The target, an HTH cro/C1-type domain-containing protein from Pseudomonadota: MNTRYPLKTLSQLRPLLVGFRKKQGLTQKEVSARLGVTQQTYARLEANPETASIERLFRVFNVLGIEMTLCETQAAESDAPARDDSPARREAW

The starting design, an 88-residue minibinder: SKYITLIITLTPKKNGGPVKPVIVVVVPIDDEDALRELLDFLRSILREVERALRENPNDELAPQYRRFIREARRVIRVIERILARFHH

Co-folded model of the target and the binder:
């Protein structure tokens, strides 16, 4: 069986990372300097975040001033709006 | 049949405003293969974060690691309970 969901889930980070960086007014060079890596290393991570270790992603989030949290919900007892197909508000920032 | 929805939230630390943006993963609770794939993914990243915390308990990120560990374990338990209904 393929591991389709995990790879696709983390690739959704790419536009969010770019957006947070640009909102902070940071270049890739500035982010990489704060991480202690080359600009090329950071650019590869930003373009393909699904290939990064989760520890590396936590360090990137810290530099960008964001925090990642997880929760879950089940829609078994409600027909409330399940946002089941897209991150509809990801670029609202 | 219904769904389990995993919500991954990226929150600016300093502004304290409403939570945005999010990544939403929706899995039907009757899709055993998809549930196992999600479970394997969560277990893999949980182990990595647990290792990072053990190797450097005074990491500046340790509070975030501890919170993530609690959240991931909770999500994993929910998925495991759903999966138990298929075969046991």
């Amino acid at each position: 069986m393929n591991t389709r969901y995990p790879l696709k889930t983390l690739s959704q980070l790419r536009p969010l990372l770019v957006g947070f960086r640009k909102k902070q007014g940071l270049t890739q060079k500035e982010v990489s300097a704060r991480l202690g890596v080359t600009q090329q290393t950071y650019a590869r991570l930003e373009a393909n975040p699904e290939t990064a270790s989760i520890e590396r992603l936590f360090r990137v989030f810290n530099v960008l001033g964001i925090e990642m949290t997880l929760c879950e919900t089940q829609a078994a007892e409600s027909d409330a709006p399940a946002r089941d197909d897209s991150p509809a508000r990801r670029e609202a920032w | 049949s219904k769904y389990i929805t995993l919500i991954i939230t990226l929150t600016p630390k300093k502004n304290g405003g409403p939570v945005k943006p999010v990544i939403v993963v929706v899995v039907p609770i009757d899709d055993e293969d998809a549930l196992r794939e999600l479970l394997d993914f969560l277990r893999s990243i949980l182990r990595e974060v647990e290792r990072a915390l053990r190797e450097n308990p005074n990491d500046e990120l340790a509070p975030q690691y501890r919170r993530f560990i609690r959240e991931a374990r909770r999500v994993i338990r929910v998925i495991e309970r759903i999966l138990a209904r298929f075969h046991h």

The binder's first strand pairs with a target strand running from about E67 to A75. Beside this pairing, binder L10 sits among target L16, F20, F61, I66 and M68, while the binder's two helices cover target I54, F58 and L70. All structures and outcomes here are computed predictions, judged at the interface, and none is measured. Each round mutates the best design so far, called the reference, and residues belong to the binder unless marked as the target's.

Is the I7V, D59N, E71D variant predicted to bind the target more strongly? No, it is predicted to bind more weakly. V7 keeps the strand pairing, but neutral N59 loses a loop salt bridge to target R59. In the second helix, the shorter D71 no longer reaches target T69 or hydrogen-bonds to target L70's backbone. Either loss could matter, and the starting design remains the reference.

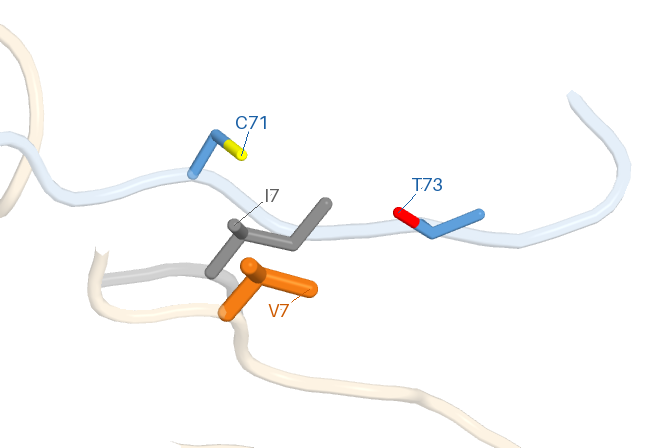
I7V beside target C71 and T73, with the old side chain gray, the new one orange and target residues blue. These views use one predicted model apiece and draw its polar contacts as dashes; the text follows the consensus of the predictions, so the two can differ.

Is the I8T, V26I, F68S variant expected to gain or lose affinity? It is expected to lose a great deal, and cannot be placed reliably on the target. In the reference, strand residue I8 and helix residue F68 both rest against target M68 and L70, while V26 is peripheral. Smaller, polar replacements plausibly undo that hydrophobic cover.

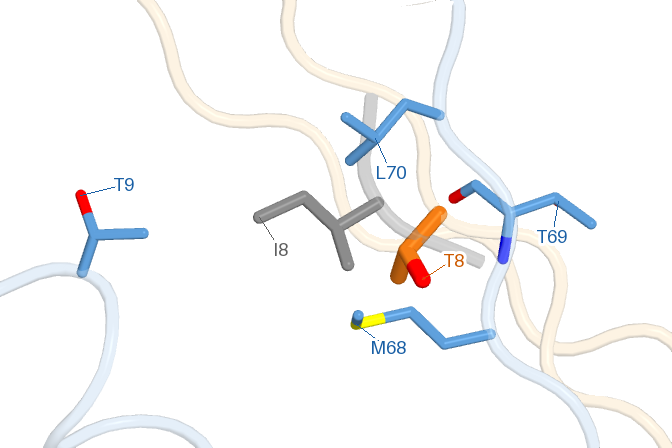
I8T, overlaid on the reference pose, near target M68, T69 and L70.

Do I4L, K20E and E71Q help or harm predicted binding? Neither, really, so they are not kept. L4 retains contact with target E72 but loses target Q74, and position 20 has no steady partner before or after. Q71 preserves the hydrogen bond to target L70's backbone, suggesting that this bond needs reach more than charge.

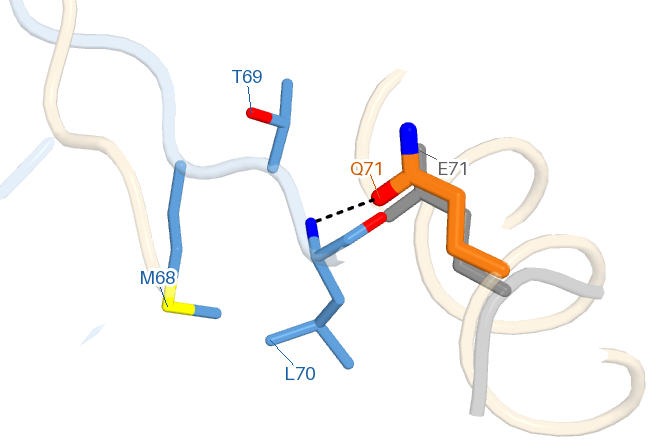
E71Q beside target M68, T69 and L70.

Is the K20I, I23A, Y65H variant predicted to bind more strongly? No, its modelled binding is weaker. On the second strand, I20 gains target L16 and F20, but A23 gives up isoleucine's contacts with target Q12, L13 and L16. H65 adds a hydrogen bond to target E55. The binder shifts and L10 loses target L16 and F20, so the lost packing may outweigh the gains.

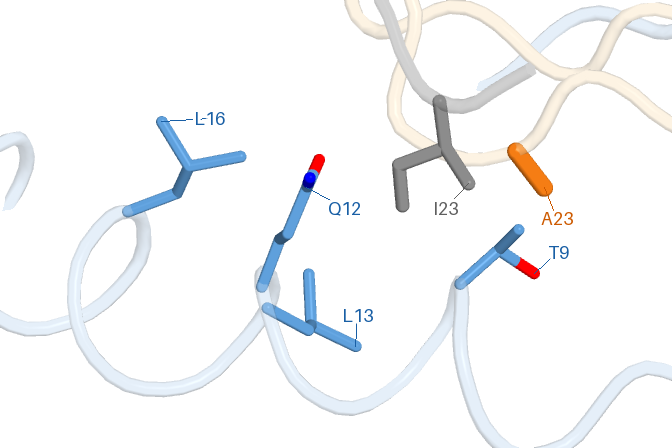
I23A near target T9, Q12, L13 and L16.

Are Y3Q, K20L and I23V predicted to raise or lower affinity? Likely neither; predicted affinity holds, and the reference stays. Q3 keeps the backbone bond to target A75. The smaller V23 only grazes the target, but L20 meets target F20 and, as the binder shifts, V22 meets target L13, perhaps in compensation.

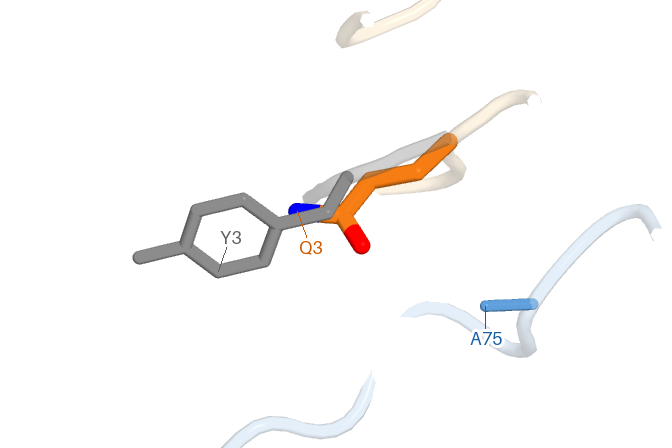
Y3Q beside target A75.

Do Y3L, I8A and R74Y help or harm predicted binding? They harm it. L3 adds contact with target E77, but A8 loses target L70, and Y74 cannot replace arginine's salt bridge to target E72. Reduced hydrophobic bulk and the missing charge are both plausible causes.

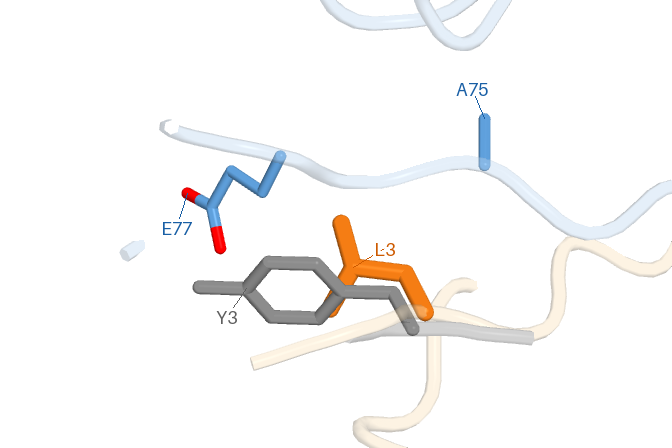
Y3L beside target A75 and E77.

Is the Y3E, L10V, I29M, V75Q variant predicted to bind more strongly? No, its computed binding is far weaker. E3 loses the backbone bond to target A75, and the shorter V10 loses target L16 and M68. M29 has no steady partner, while Q75 trades target E72 for target L70 and C71 in a shifted pose. Loosening the first strand at both ends may explain the drop.

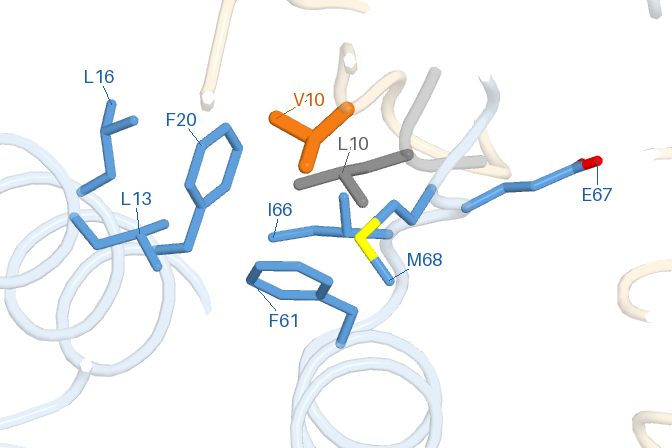
L10V among target L16, F20, F61, I66 and M68.

Is the L6I, L10R, E48V variant expected to gain or lose affinity? It is expected to lose heavily, and its placement is uncertain. L6 originally just brushes the target. L10R, however, brings a charge to a hydrophobic patch, and E48V removes the first-helix carboxylate that hydrogen-bonds to target I54's backbone. Either could be costly.

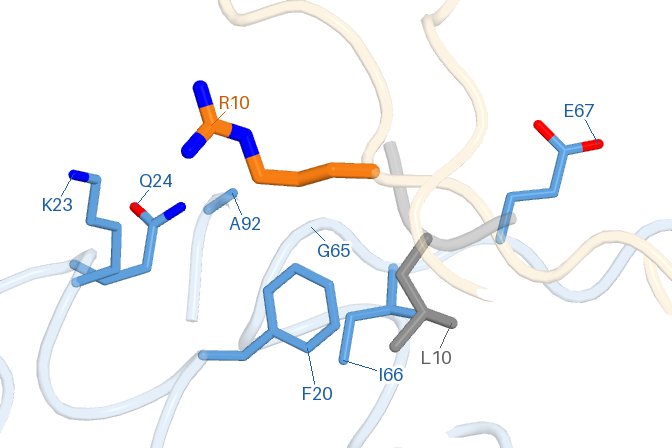
L10R near target F20, K23, Q24 and I66.

Do L6A, E37D, Y65R and I82M help or harm predicted binding? They harm it. A6 remains marginal, D37 loses target T3, and M82 gains target Q74. R65 swaps aromatic contact with target F58 for a salt bridge to target E55. Both L10 and P21 also lose target L16, so the new contacts may not repay the lost packing.

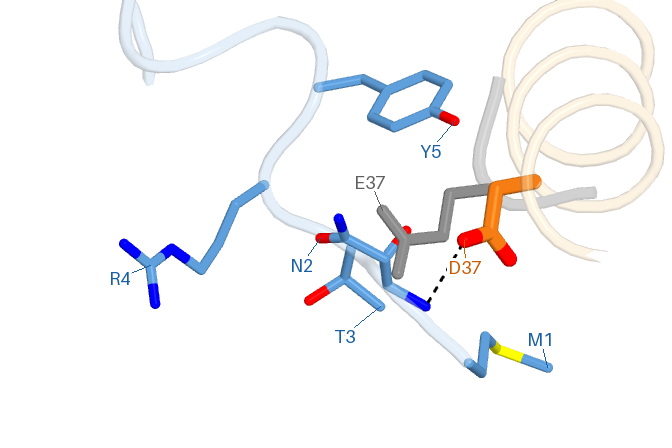
E37D near target N2, T3 and R4.

Is the I23Q, L61Q, Q64I, R67K variant predicted to bind more strongly? No, its modelled binding is much weaker. I64 still touches target F58, and K67 keeps the salt bridge to target E67. But Q23 leaves target Q12, L13 and L16 for target L10, and Q61, in the second helix, loses target F58 and N62. These polar replacements of hydrophobic residues are the likelier causes.

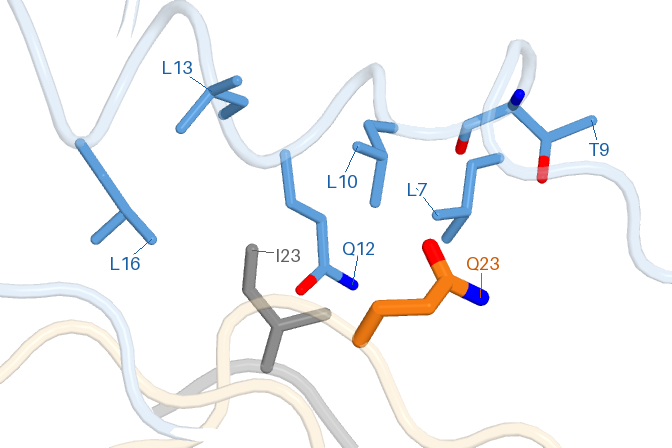
I23Q near target L10, Q12, L13 and L16.

Are D31M, V49Q, L61Y and E71Y predicted to raise or lower affinity? They are predicted to lower it sharply, and no dependable complex emerges. In the reference, D31 has no steady partner, V49 touches target I54, L61 meets target F58, and E71 bonds to target L70. Added polarity at 49 or bulky rings at 61 and 71 may unsettle the helices.

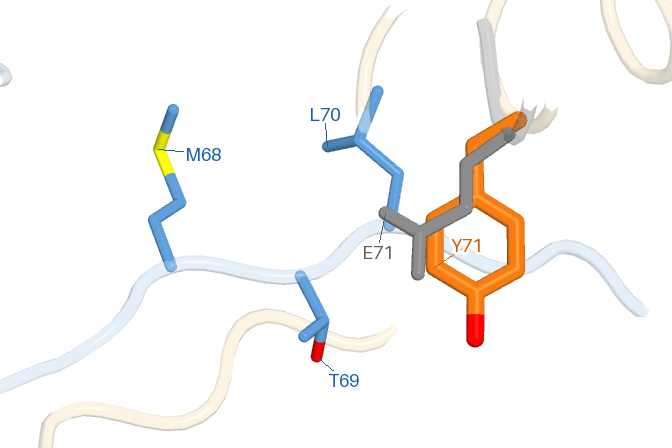
E71Y, overlaid on the reference pose, beside target M68, T69 and L70.

Do L42Q, D59F and E71L help or harm predicted binding? They harm it greatly, leaving the new contacts uncertain. F59 cannot form the salt bridge to target R59, nor can L71's side chain hydrogen-bond to target L70. L42 hardly meets the target, so glutamine there might instead disturb the binder's own fold.

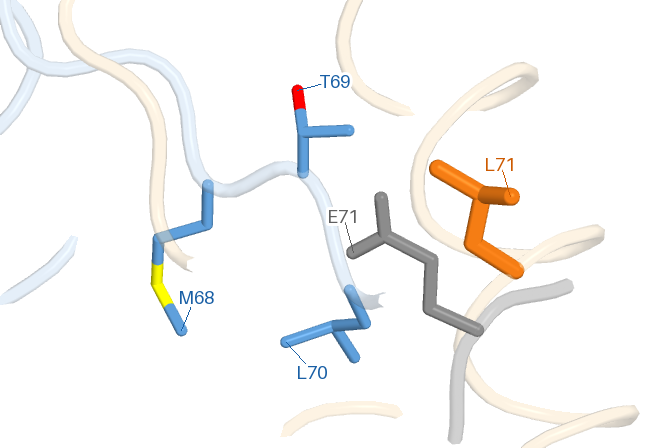
E71L beside target M68, T69 and L70.

Is the L10V, K13A, L61Q variant predicted to bind more strongly? No, its computed binding is far weaker, with no reliable bound position. K13A removes a loop side chain that hydrogen-bonds to target N62 and lies along target G65 to E67. L10V and L61Q each feature in an earlier large loss, which suggests that both leucines matter, though neither is tested alone.

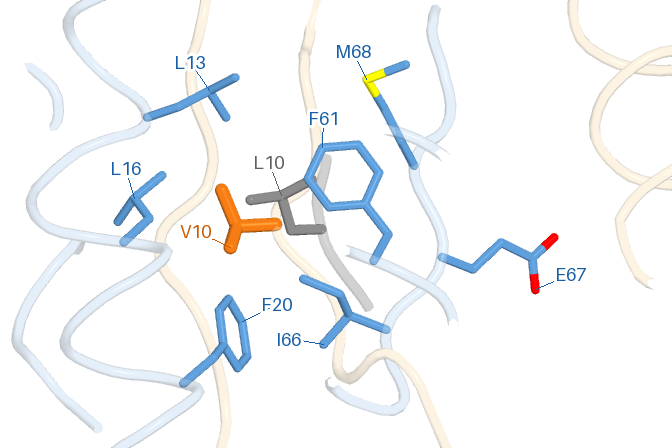
L10V, overlaid on the reference pose, among target L16, F20, F61 and M68.

Is the I7A, L61K, E71M variant expected to gain or lose affinity? It is expected to lose a great deal, and its docking is unresolved. A7 offers less surface to target C71, K61 would bring positive charge near target R59, and M71 lacks the carboxylate that bonds to target L70. All three may contribute.

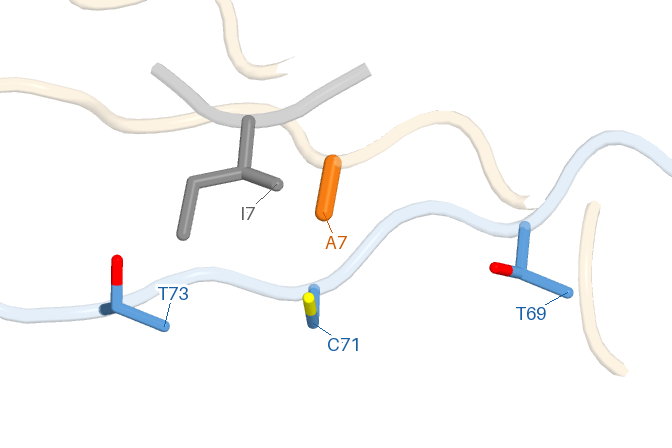
I7A beside target T69, C71 and T73.

Do L6M, V25R and E37D help or harm predicted binding? They help, and this variant replaces the starting design as the reference. Flexible M6 settles against target L70, which leucine only brushes. R25 trades contact with target T9 for a hydrogen bond to target P6's backbone, while D37 loses target T3. The binder shifts, adding a bond from V24's backbone to target T9 but separating I8 from target L70. No single mutation can take the credit.

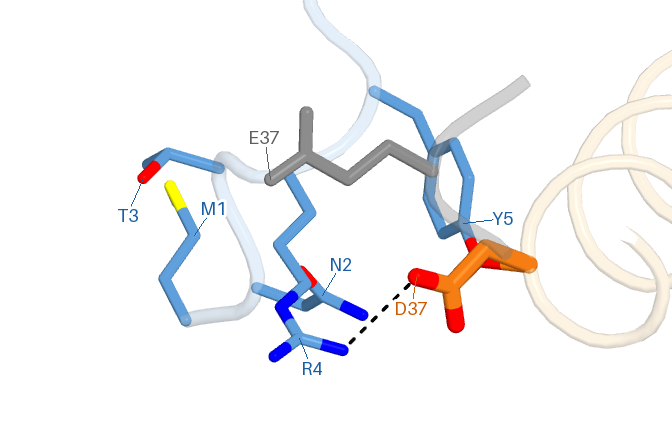
E37D with target residues M1 to Y5.

Is the K2E, I7T, T9E, K20E variant predicted to bind more strongly than this new reference? Yes, it appears to, and all four mutations are kept. E2 gains target A75, and S1 extends the backbone pairing to target E77. T7 and E9 keep their backbone bonds, with E9 taking over the packing against target C71. E20 forms a salt bridge to target K8. The same mutation finds no partner in the third round, so its role probably depends on the surrounding changes.

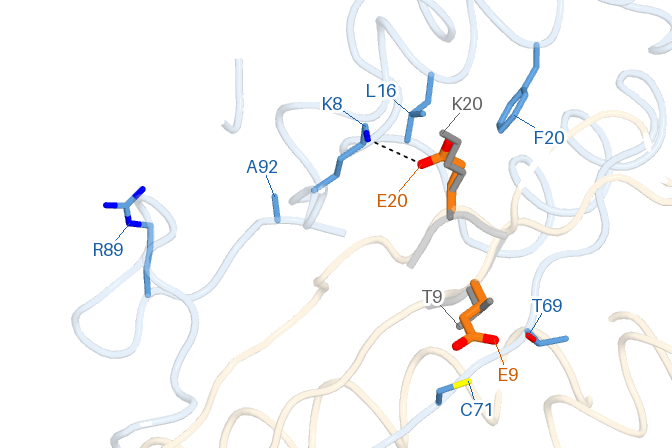
T9E and K20E with target K8, L16, F20, T69 and C71.

The best design overall carries K2E, L6M, I7T, T9E, K20E, V25R and E37D, and is predicted to bind far better than the start, with a confidently modelled interface: SEYITMTIELTPKKNGGPVEPVIVRVVPIDDEDALRDLLDFLRSILREVERALRENPNDELAPQYRRFIREARRVIRVIERILARFHH

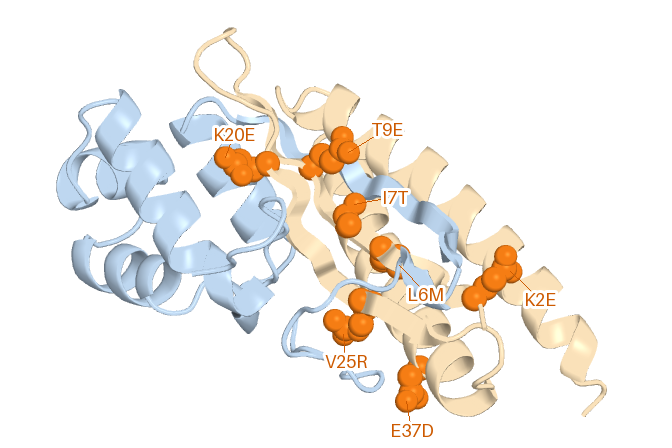
The whole final complex, with the target pale blue, the binder pale orange and side chains that differ from the start as orange spheres.

The predictions favor a binder whose first strand pairs with the target's backbone from G65 to E77. Along that strand, they favor substantial hydrophobic side chains: M6 against target L70, I8 against target M68, and L10 among target F20, F61, I66 and M68. On the best design's second strand, acidic E20 meets target K8, and hydrophobic I23 lies against target L7 while its backbone pairs with target K8 and L10.

On the helices, the favored pattern is nonpolar or aromatic I45, L61, Y65 and F68 over target I54 and F58, bordered by complementary charges: D37 with target R90, D59 in the connecting loop with target R59, R67 with target E67, and R74 with target E72. Glutamate suits position 48, and either glutamate or glutamine appears acceptable at 71.

Because mutations always come in groups, the cautions are inferences. The predictions disfavor shrinking 8 or 68, shortening or charging 10, replacing leucine at 61, putting alanine or glutamine at 23, making 71 short or hydrophobic, and removing the charges at 59 and 74.